# Tuning a helical minibinder against an LprI family protein

The starting design was a 67-residue minibinder that laid two helices against its target, a lysozyme inhibitor LprI family protein from an unclassified Methylobacter. All structures and changes in binding described here were computed, and none was measured.

Target: MLNHKYILTIFLLLTANFVQAEVSAPSFNCKKATTAVEKTICANDTLARLDRKLGEIWKGFIDASNNDTFISRLRQDQARWIKLRDKCKNDIDCISSAYQQRLAVLGADKKLSVFAGQYEKKDIGIMTVYPTGNKNYLISIQTADPEQGAWTCEITGTATENGNQLLVTVGSDHFTARSIDADTITIDPNTEAFKVAENNCGLNGGFFYTYRKIDWQVSR

Starting design: MDEEEIKEMKKILKILMKAMRILYKMLKNGELNPEEREKIKEILKELSKLYQQIQDIIEEEEEERER

Co-folded model of the target and the binder:
Amino acid sequence: MLNHKYILTIFLLLTANFVQAEVSAPSFNCKKATTAVEKTICANDTLARLDRKLGEIWKGFIDASNNDTFISRLRQDQARWIKLRDKCKNDIDCISSAYQQRLAVLGADKKLSVFAGQYEKKDIGIMTVYPTGNKNYLISIQTADPEQGAWTCEITGTATENGNQLLVTVGSDHFTARSIDADTITIDPNTEAFKVAENNCGLNGGFFYTYRKIDWQVSR
Amino acid sequence: MDEEEIKEMKKILKILMKAMRILYKMLKNGELNPEEREKIKEILKELSKLYQQIQDIIEEEEEERER
Repeated sequence: MLNHKYILTIFLLLTANFVQAEVSAPSFNCKKATTAVEKTICANDTLARLDRKLGEIWKGFIDASNNDTFISRLRQDQARWIKLRDKCKNDIDCISSAYQQRLAVLGADKKLSVFAGQYEKKDIGIMTVYPTGNKNYLISIQTADPEQGAWTCEITGTATENGNQLLVTVGSDHFTARSIDADTITIDPNTEAFKVAENNCGLNGGFFYTYRKIDWQVSR
Repeated sequence: MDEEEIKEMKKILKILMKAMRILYKMLKNGELNPEEREKIKEILKELSKLYQQIQDIIEEEEEERER
């Protein structure tokens, strides 16, 4: 029969290991942390969990598309946010607030944005709507000819929410996307949309479809 | 609505899209007087509305079938 000393020692080791196994690492390598904010995140379990959650949402947007221009703009937006976060230095409450506001923007709560998410038109293409805050978005649309593979479209734009619509800008051109319901966005074929297609699609290509939201890549 | 009717409506959408592209090309490249230009713009607008109405019907029917 094990004496009390070994039983308590074994229990303390098991609980210590169990507690350490429940601590989430942040999305970056803490051995390479150099800034005051990074070191603070690595030392604080709550901040590390917030960073991990944000990193998963962020990776979900990045992985949703192979549109290099869109991905580059996502990286620029994330870099701008990181600069704002880093102004917090070692202030835990400042960092926590920055993460919670960023998580709200990126659509961790679906009630805050009807538009944010990944959408598809089966067999034709995908649309990714990335929220940048203040009712603004980056949008990617990639479609291809489902029958013959004769054309593709690749659209990268910025968008502003106005009611149930997104007013999308693509270079010097524009079009409107409209929400039918919480999970459905449609793009009507009109003069503005045809001009965008002419400049961003192969001959006879288009993106004038109804797109349905698919499961967001955020883990529960 | 049955699958054959949905298929026929999808064929109508393809025809409407072809018609709208022709009208767009006429507006962009055509030698149209102002009266002709306004008439073509109006026709394109009406075809776009019809296209959207048919698309909405198809989407509702496909949603019900997925249940």

The binder's first helix lay across target Phe194, with salt bridges to Glu147 and Glu198. Its second ran past the target's Pro189 loop toward Lys121 and Arg212. Each candidate was made from the best design so far, the incumbent.

1. The first mutation was serine 48 to asparagine. The serine had packed on target Pro189 and hydrogen-bonded to its backbone. The variant was predicted to bind less tightly than the incumbent. No reliable pose emerged, but a longer side chain may fit poorly so close to the loop.

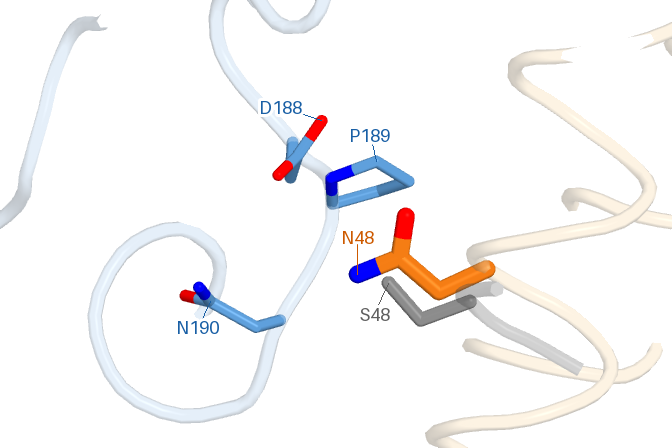
Serine 48 to asparagine near target Pro189, with the old side chain gray, the new one orange and target residues blue. Throughout, dashed lines are the polar contacts of just the one model drawn; the text goes by what most predictions agree on, which may be fewer bonds.

2. Next came arginine 21 to threonine. The arginine had rested on target Phe194 and Asn204, hydrogen-bonding to the backbone of Asn204 and Gly205. According to the prediction, the mutation made the binder far worse at holding the target. Its placement was uncertain, though threonine is probably too short to reach that backbone.

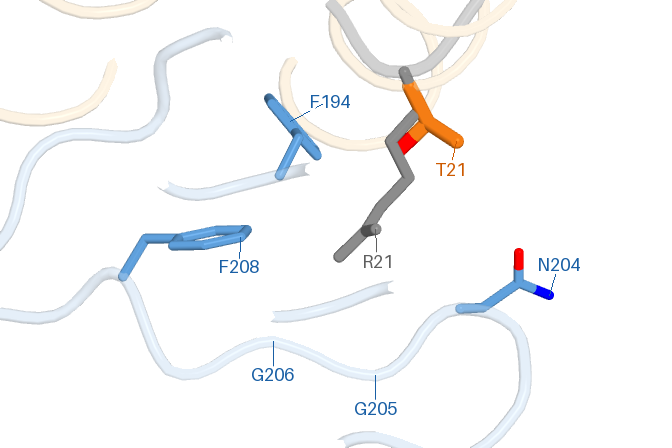
Arginine 21 to threonine near target Phe194, Asn204 and Gly205.

3. This candidate changed glutamine 52 to aspartate, where the glutamine had just grazed target Thr186 and Asp188. Its predicted affinity was lower than the incumbent's. There was no dependable pose, but repulsion from Asp188 is a plausible cause.

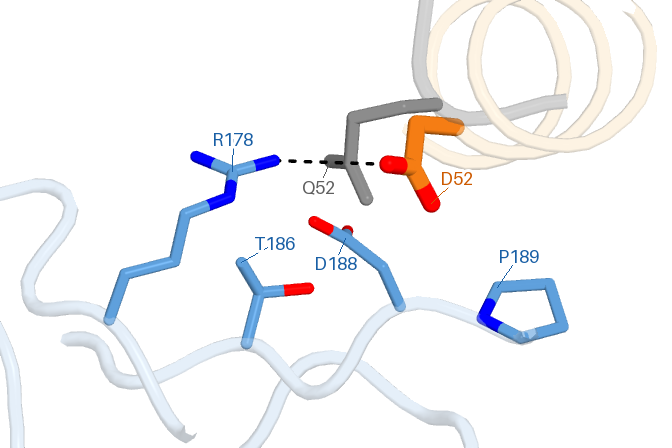
Glutamine 52 to aspartate near target Thr186 and Asp188.

4. Leucine 27 to tyrosine was paired with tyrosine 51 to threonine. The leucine had brushed target Thr191, and the tyrosine had packed on Pro189. The variant was expected to bind less tightly, and its position was unresolved. Losing a ring against proline could have hurt, as could extra bulk at 27.

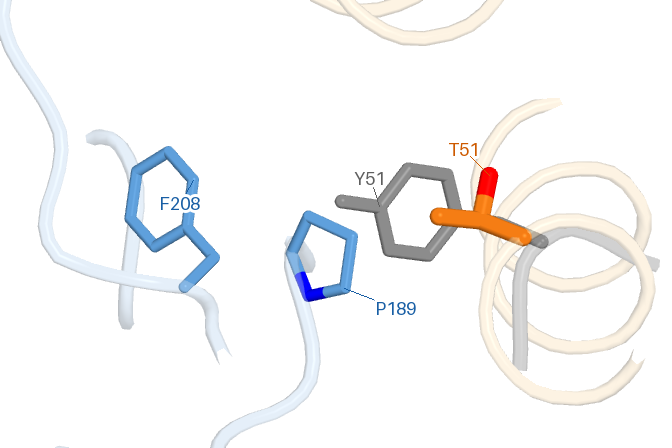
Tyrosine 51 to threonine near target Pro189 and Phe208.

5. Arginine 21 to threonine returned alongside arginine 65 to methionine. Arg21 had engaged target Phe194, Asn204 and Gly205, while Arg65 had no lasting contact. By the prediction, the pair left the binder far worse at holding on, with no trustworthy pose. Candidate 2 suggested that losing Arg21 was explanation enough.

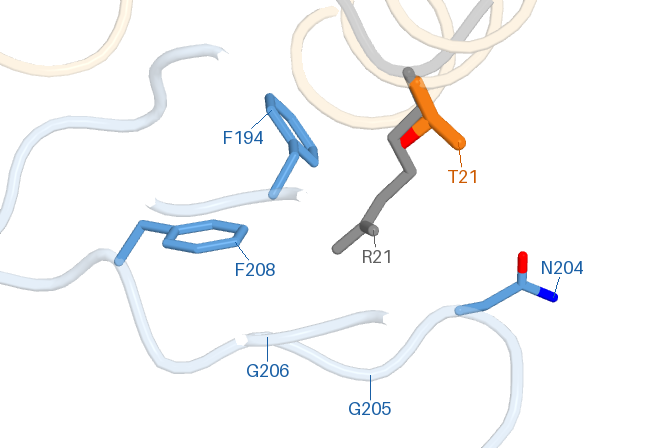
Arginine 21 to threonine beside target Phe194 and the Asn204 to Gly206 loop.

6. Methionine 20 to glutamine came with glutamate 59 to threonine. The methionine had covered target Pro189 and Phe194, and the glutamate had formed salt bridges with Lys121 and Arg212. Computed affinity was far lower, and the binder could not be placed with confidence. Making a greasy contact polar and removing a paired charge could each have contributed.

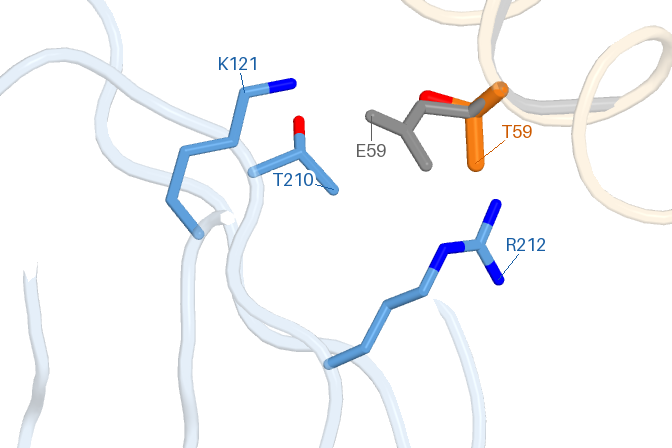
Glutamate 59 to threonine, overlaid on the earlier design's pose, near target Lys121 and Arg212.

7. The next mutation was leucine 44 to phenylalanine. The leucine had only skimmed target Thr191 and Phe194. The variant was predicted to bind more tightly and became the incumbent. The new ring packed on Asn190, Thr191 and Phe194, probably filling space that leucine had left open, although binder Tyr24 lost its contact with Thr191.

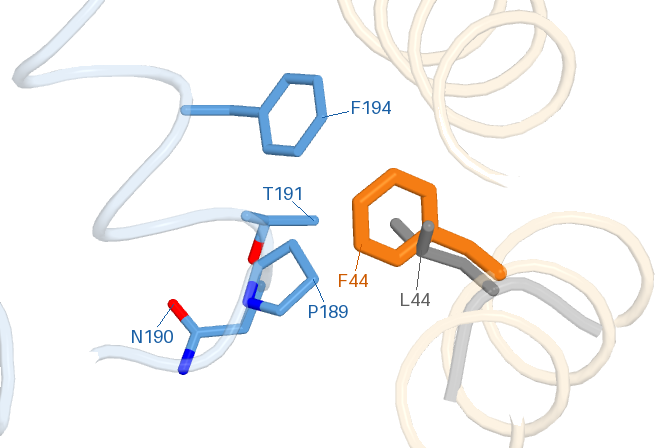
Leucine 44 to phenylalanine near target Asn190, Thr191 and Phe194.

8. This candidate changed lysine 14 to arginine, at a salt bridge with target Glu147. In the prediction, the binder was no better or worse at holding the target, so Lys14 stayed. Arginine kept the bridge and added packing on Glu147, suggesting that either positive side chain could serve.

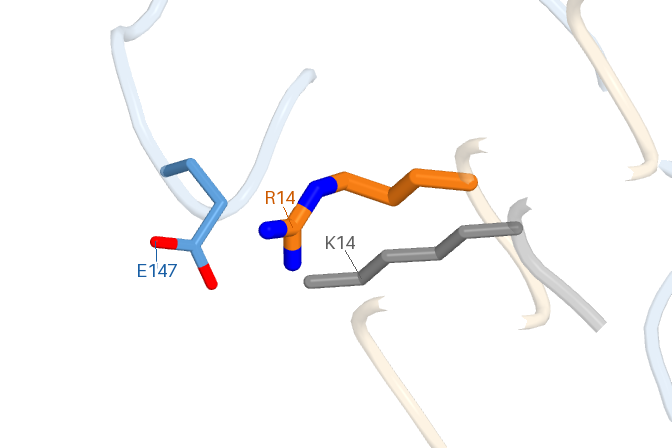
Lysine 14 to arginine beside target Glu147.

9. Glutamine 52 to arginine replaced a residue that now packed on target Asp188. Modelled affinity was about the same, and the incumbent remained. The arginine formed a salt bridge with Asp188 but also approached the target's positive Arg178, so attraction and repulsion may have cancelled.

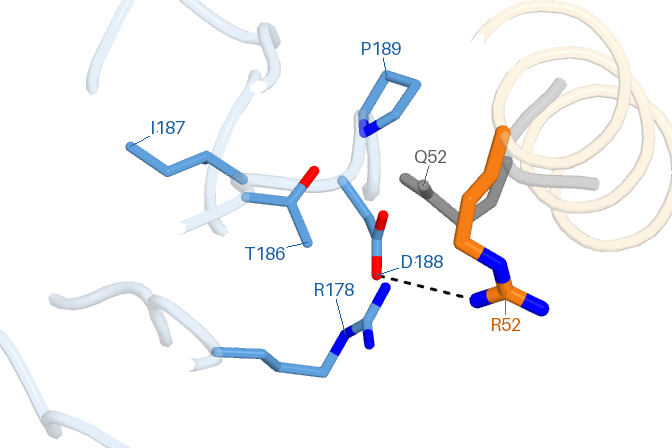
Glutamine 52 to arginine near target Arg178 and Asp188.

10. Next was methionine 17 to lysine. The methionine had nestled against target Pro189, Phe194 and Phe208. The variant was predicted to bind less tightly. Of those partners, lysine kept only Phe208, and its charged tip probably suited this nonpolar patch poorly.

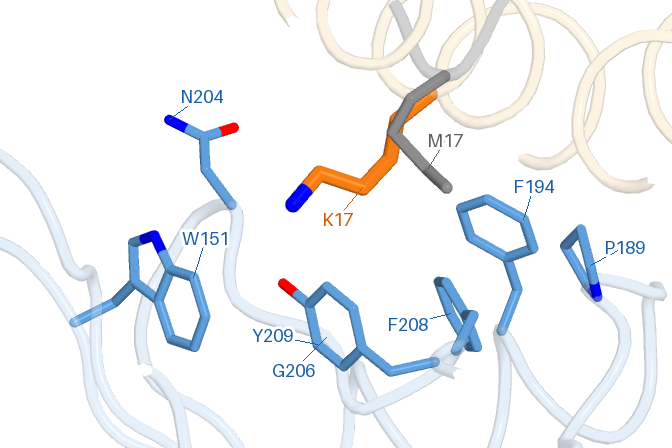
Methionine 17 to lysine near target Pro189, Phe194 and Phe208.

11. Tyrosine 24 to histidine accompanied glutamate 63 to arginine. The tyrosine had packed on target Phe194 and hydrogen-bonded to Glu198, while the glutamate had paired with Arg212 close to Asp181. According to the prediction, the binder's hold worsened. Histidine kept both contacts, and Arg63 bridged to Asp181 and hydrogen-bonded to Thr184 but faced Arg212's like charge. Either that repulsion or the smaller ring might have been responsible.

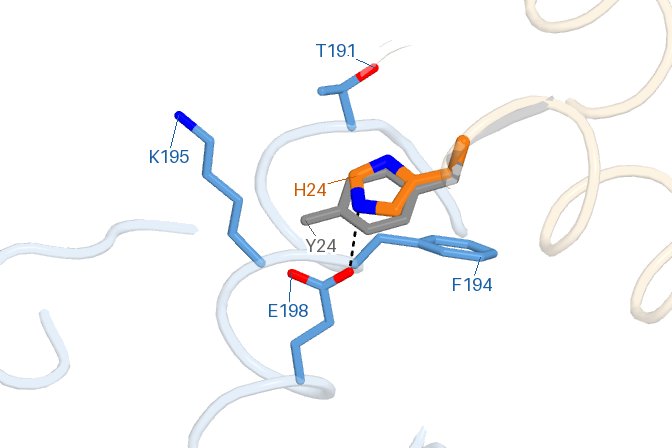
Tyrosine 24 to histidine near target Phe194 and Glu198.

12. Tyrosine 24 to phenylalanine was combined with arginine 67 to tryptophan. Tyr24 had engaged target Phe194 and Glu198, while Arg67 had no regular partner. Predicted affinity was lower. Phenylalanine packed on Thr191, Phe194 and Lys195 but lacked the hydroxyl for Glu198. With Trp67 also making no stable contact, that lost hydrogen bond was the likelier cause, though it was not tested alone.

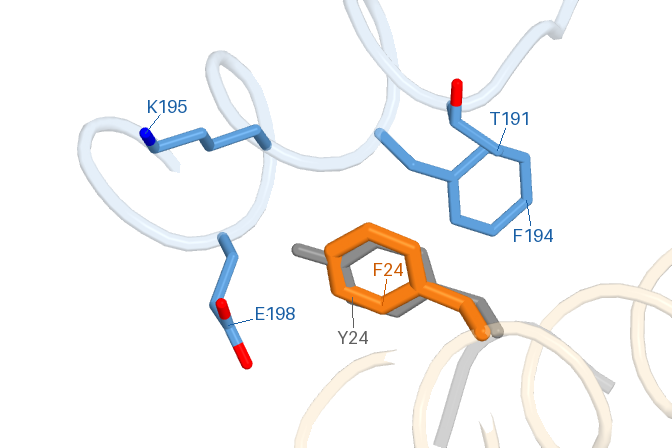
Tyrosine 24 to phenylalanine near target Thr191, Phe194, Lys195 and Glu198.

13. This candidate changed glutamine 52 to tyrosine and glutamine 55 to glutamate. Gln52 had packed on target Asp188, and Gln55 had lightly touched Thr186, Phe208, Tyr209 and Thr210. The variant was expected to bind less tightly. Tyr52 traded Asp188 for Thr186, while Glu55 bridged to Lys121, packed on Tyr209 and hydrogen-bonded to the Thr210 backbone. These mostly favorable-looking contacts did not explain the decline.

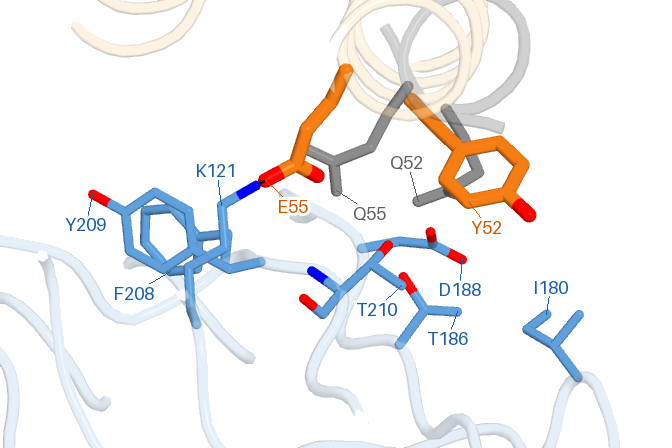
Glutamine 52 to tyrosine and glutamine 55 to glutamate near target Lys121, Thr186, Asp188 and Tyr209.

14. Phenylalanine 44 to tryptophan came with glutamine 55 to glycine. Phe44 had packed on target Asn190, Thr191 and Phe194, while Gln55 had only glancing contacts around Tyr209. By the prediction, the binder became far worse at holding the target, and no credible pose was found. Tryptophan may have been too bulky, or glycine may have loosened the helix.

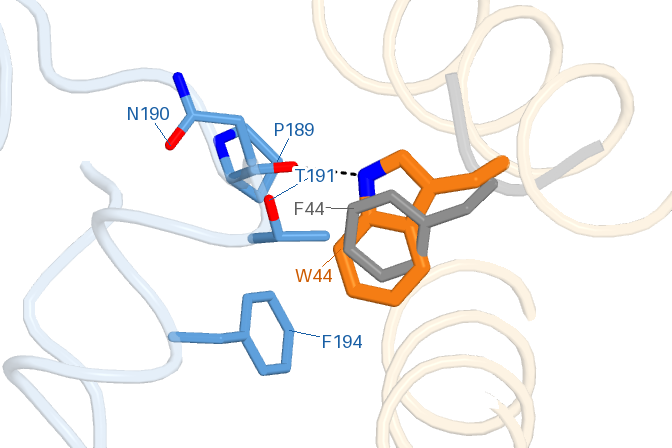
Phenylalanine 44 to tryptophan near target Asn190, Thr191 and Phe194.

15. Leucine 13 to arginine was paired with glutamate 59 to aspartate. The leucine had no consistent contact, while the glutamate had bridged to target Lys121 and Arg212 and packed on Thr210. Computed affinity was higher, making this the incumbent. Asp59 kept only the Lys121 bridge, and Arg13 sat near that same positive charge, so neither obviously explained the gain. Extra packing elsewhere may have helped, with binder Tyr24 on target Thr191 and Lys195, and binder Tyr51 on Phe208.

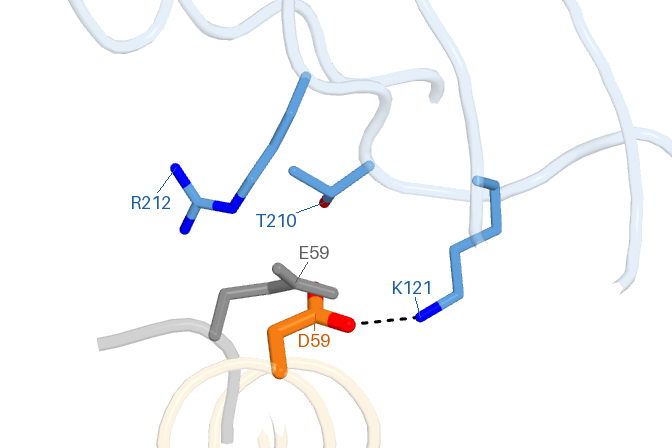
Glutamate 59 to aspartate near target Lys121, Thr210 and Arg212.

16. Next came lysine 49 to glutamate with glutamine 55 to aspartate. Lys49 had no persistent contact, and Gln55 had grazed target Tyr209 and Thr210. The variant was predicted to bind far more tightly and became the incumbent. Glu49 stayed clear of the target, while Asp55 joined Asp59 in pairing with Lys121. Glu55 had made that bridge in candidate 13 without a net gain, so aspartate's shorter reach or the other mutations in either design may have mattered.

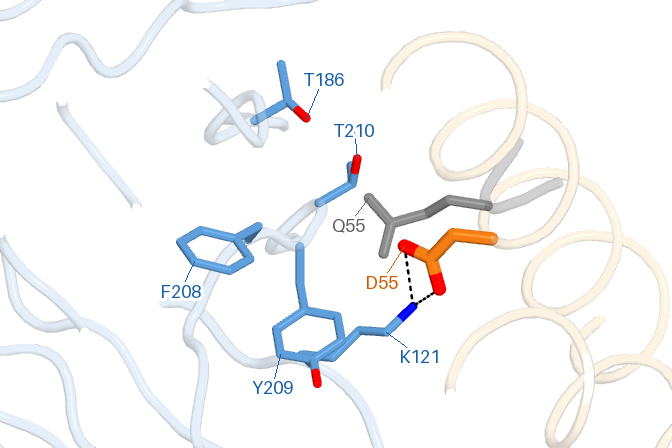
Glutamine 55 to aspartate near target Lys121, Tyr209 and Thr210.

17. Methionine 17 to leucine accompanied phenylalanine 44 to alanine. Met17 had rested on target Phe208, and Phe44 on Pro189, Asn190, Thr191 and Phe194. According to the prediction, the binder's hold became far worse. Leucine still touched Phe208, but alanine lost all the ring's contacts. Binder Ser48 and Gln52 also let go of Pro189, and Tyr51 of Phe208, suggesting that Phe44 had helped seat the second helix.

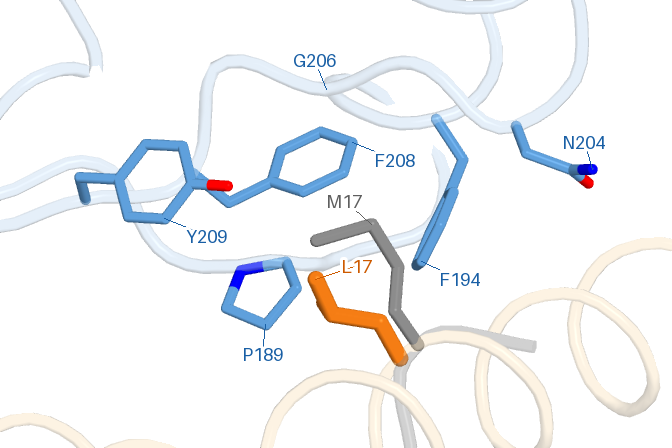
Methionine 17 to leucine near target Phe194 and Phe208.

18. This candidate changed lysine 11 to methionine and lysine 18 to isoleucine, where neither lysine had a sustained contact. Predicted affinity was about the same, so the incumbent stayed. Met11 remained off the target and Ile18 merely brushed its Asn204, probably too little to matter.

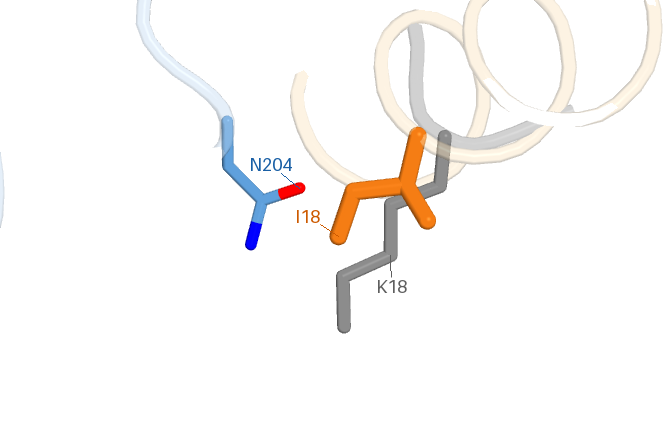
Lysine 18 to isoleucine near target Asn204.

The best design overall was candidate 16, predicted to bind far more tightly than the start, with a confidently modelled interface. It carried five mutations: leucine 13 to arginine, leucine 44 to phenylalanine, lysine 49 to glutamate, glutamine 55 to aspartate and glutamate 59 to aspartate.

Final design: MDEEEIKEMKKIRKILMKAMRILYKMLKNGELNPEEREKIKEIFKELSELYQQIDDIIDEEEEERER

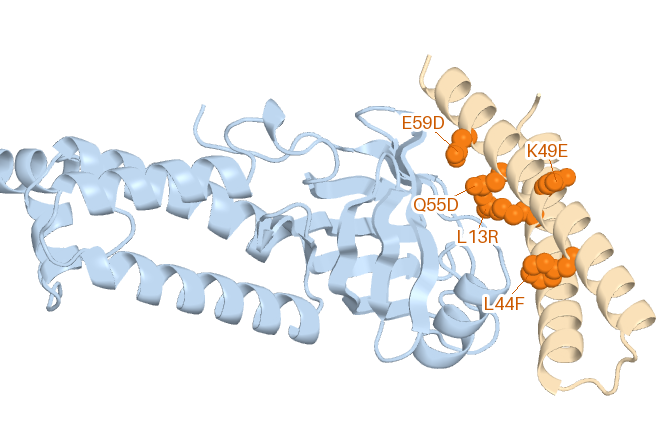
The final complex, with the target pale blue, the binder pale orange and side chains that differ from the start as orange spheres.

For this target, the predictions favored nonpolar cover over Pro189, Phe194 and Phe208. The binder supplied it through phenylalanine at 44, methionine at 17 and, on evidence from paired mutations, Met20 and Tyr51. Around that core, they favored a long arginine at 21 reaching the target's Gly205 backbone, a small serine at 48 against Pro189, and probably tyrosine at 24 for both packing and a hydrogen bond to Glu198.

At the edges, the favored design set aspartates at 55 and 59 against target Lys121, though neither was tested alone. Lysine or arginine at 14 suited Glu147, and Lys28 paired with Glu198. The predictions argued against shortening Arg21, enlarging Ser48, putting lysine at 17 or placing an acid at 52 beside target Asp188. Less certainly, they also discouraged anything much smaller or larger than phenylalanine at 44.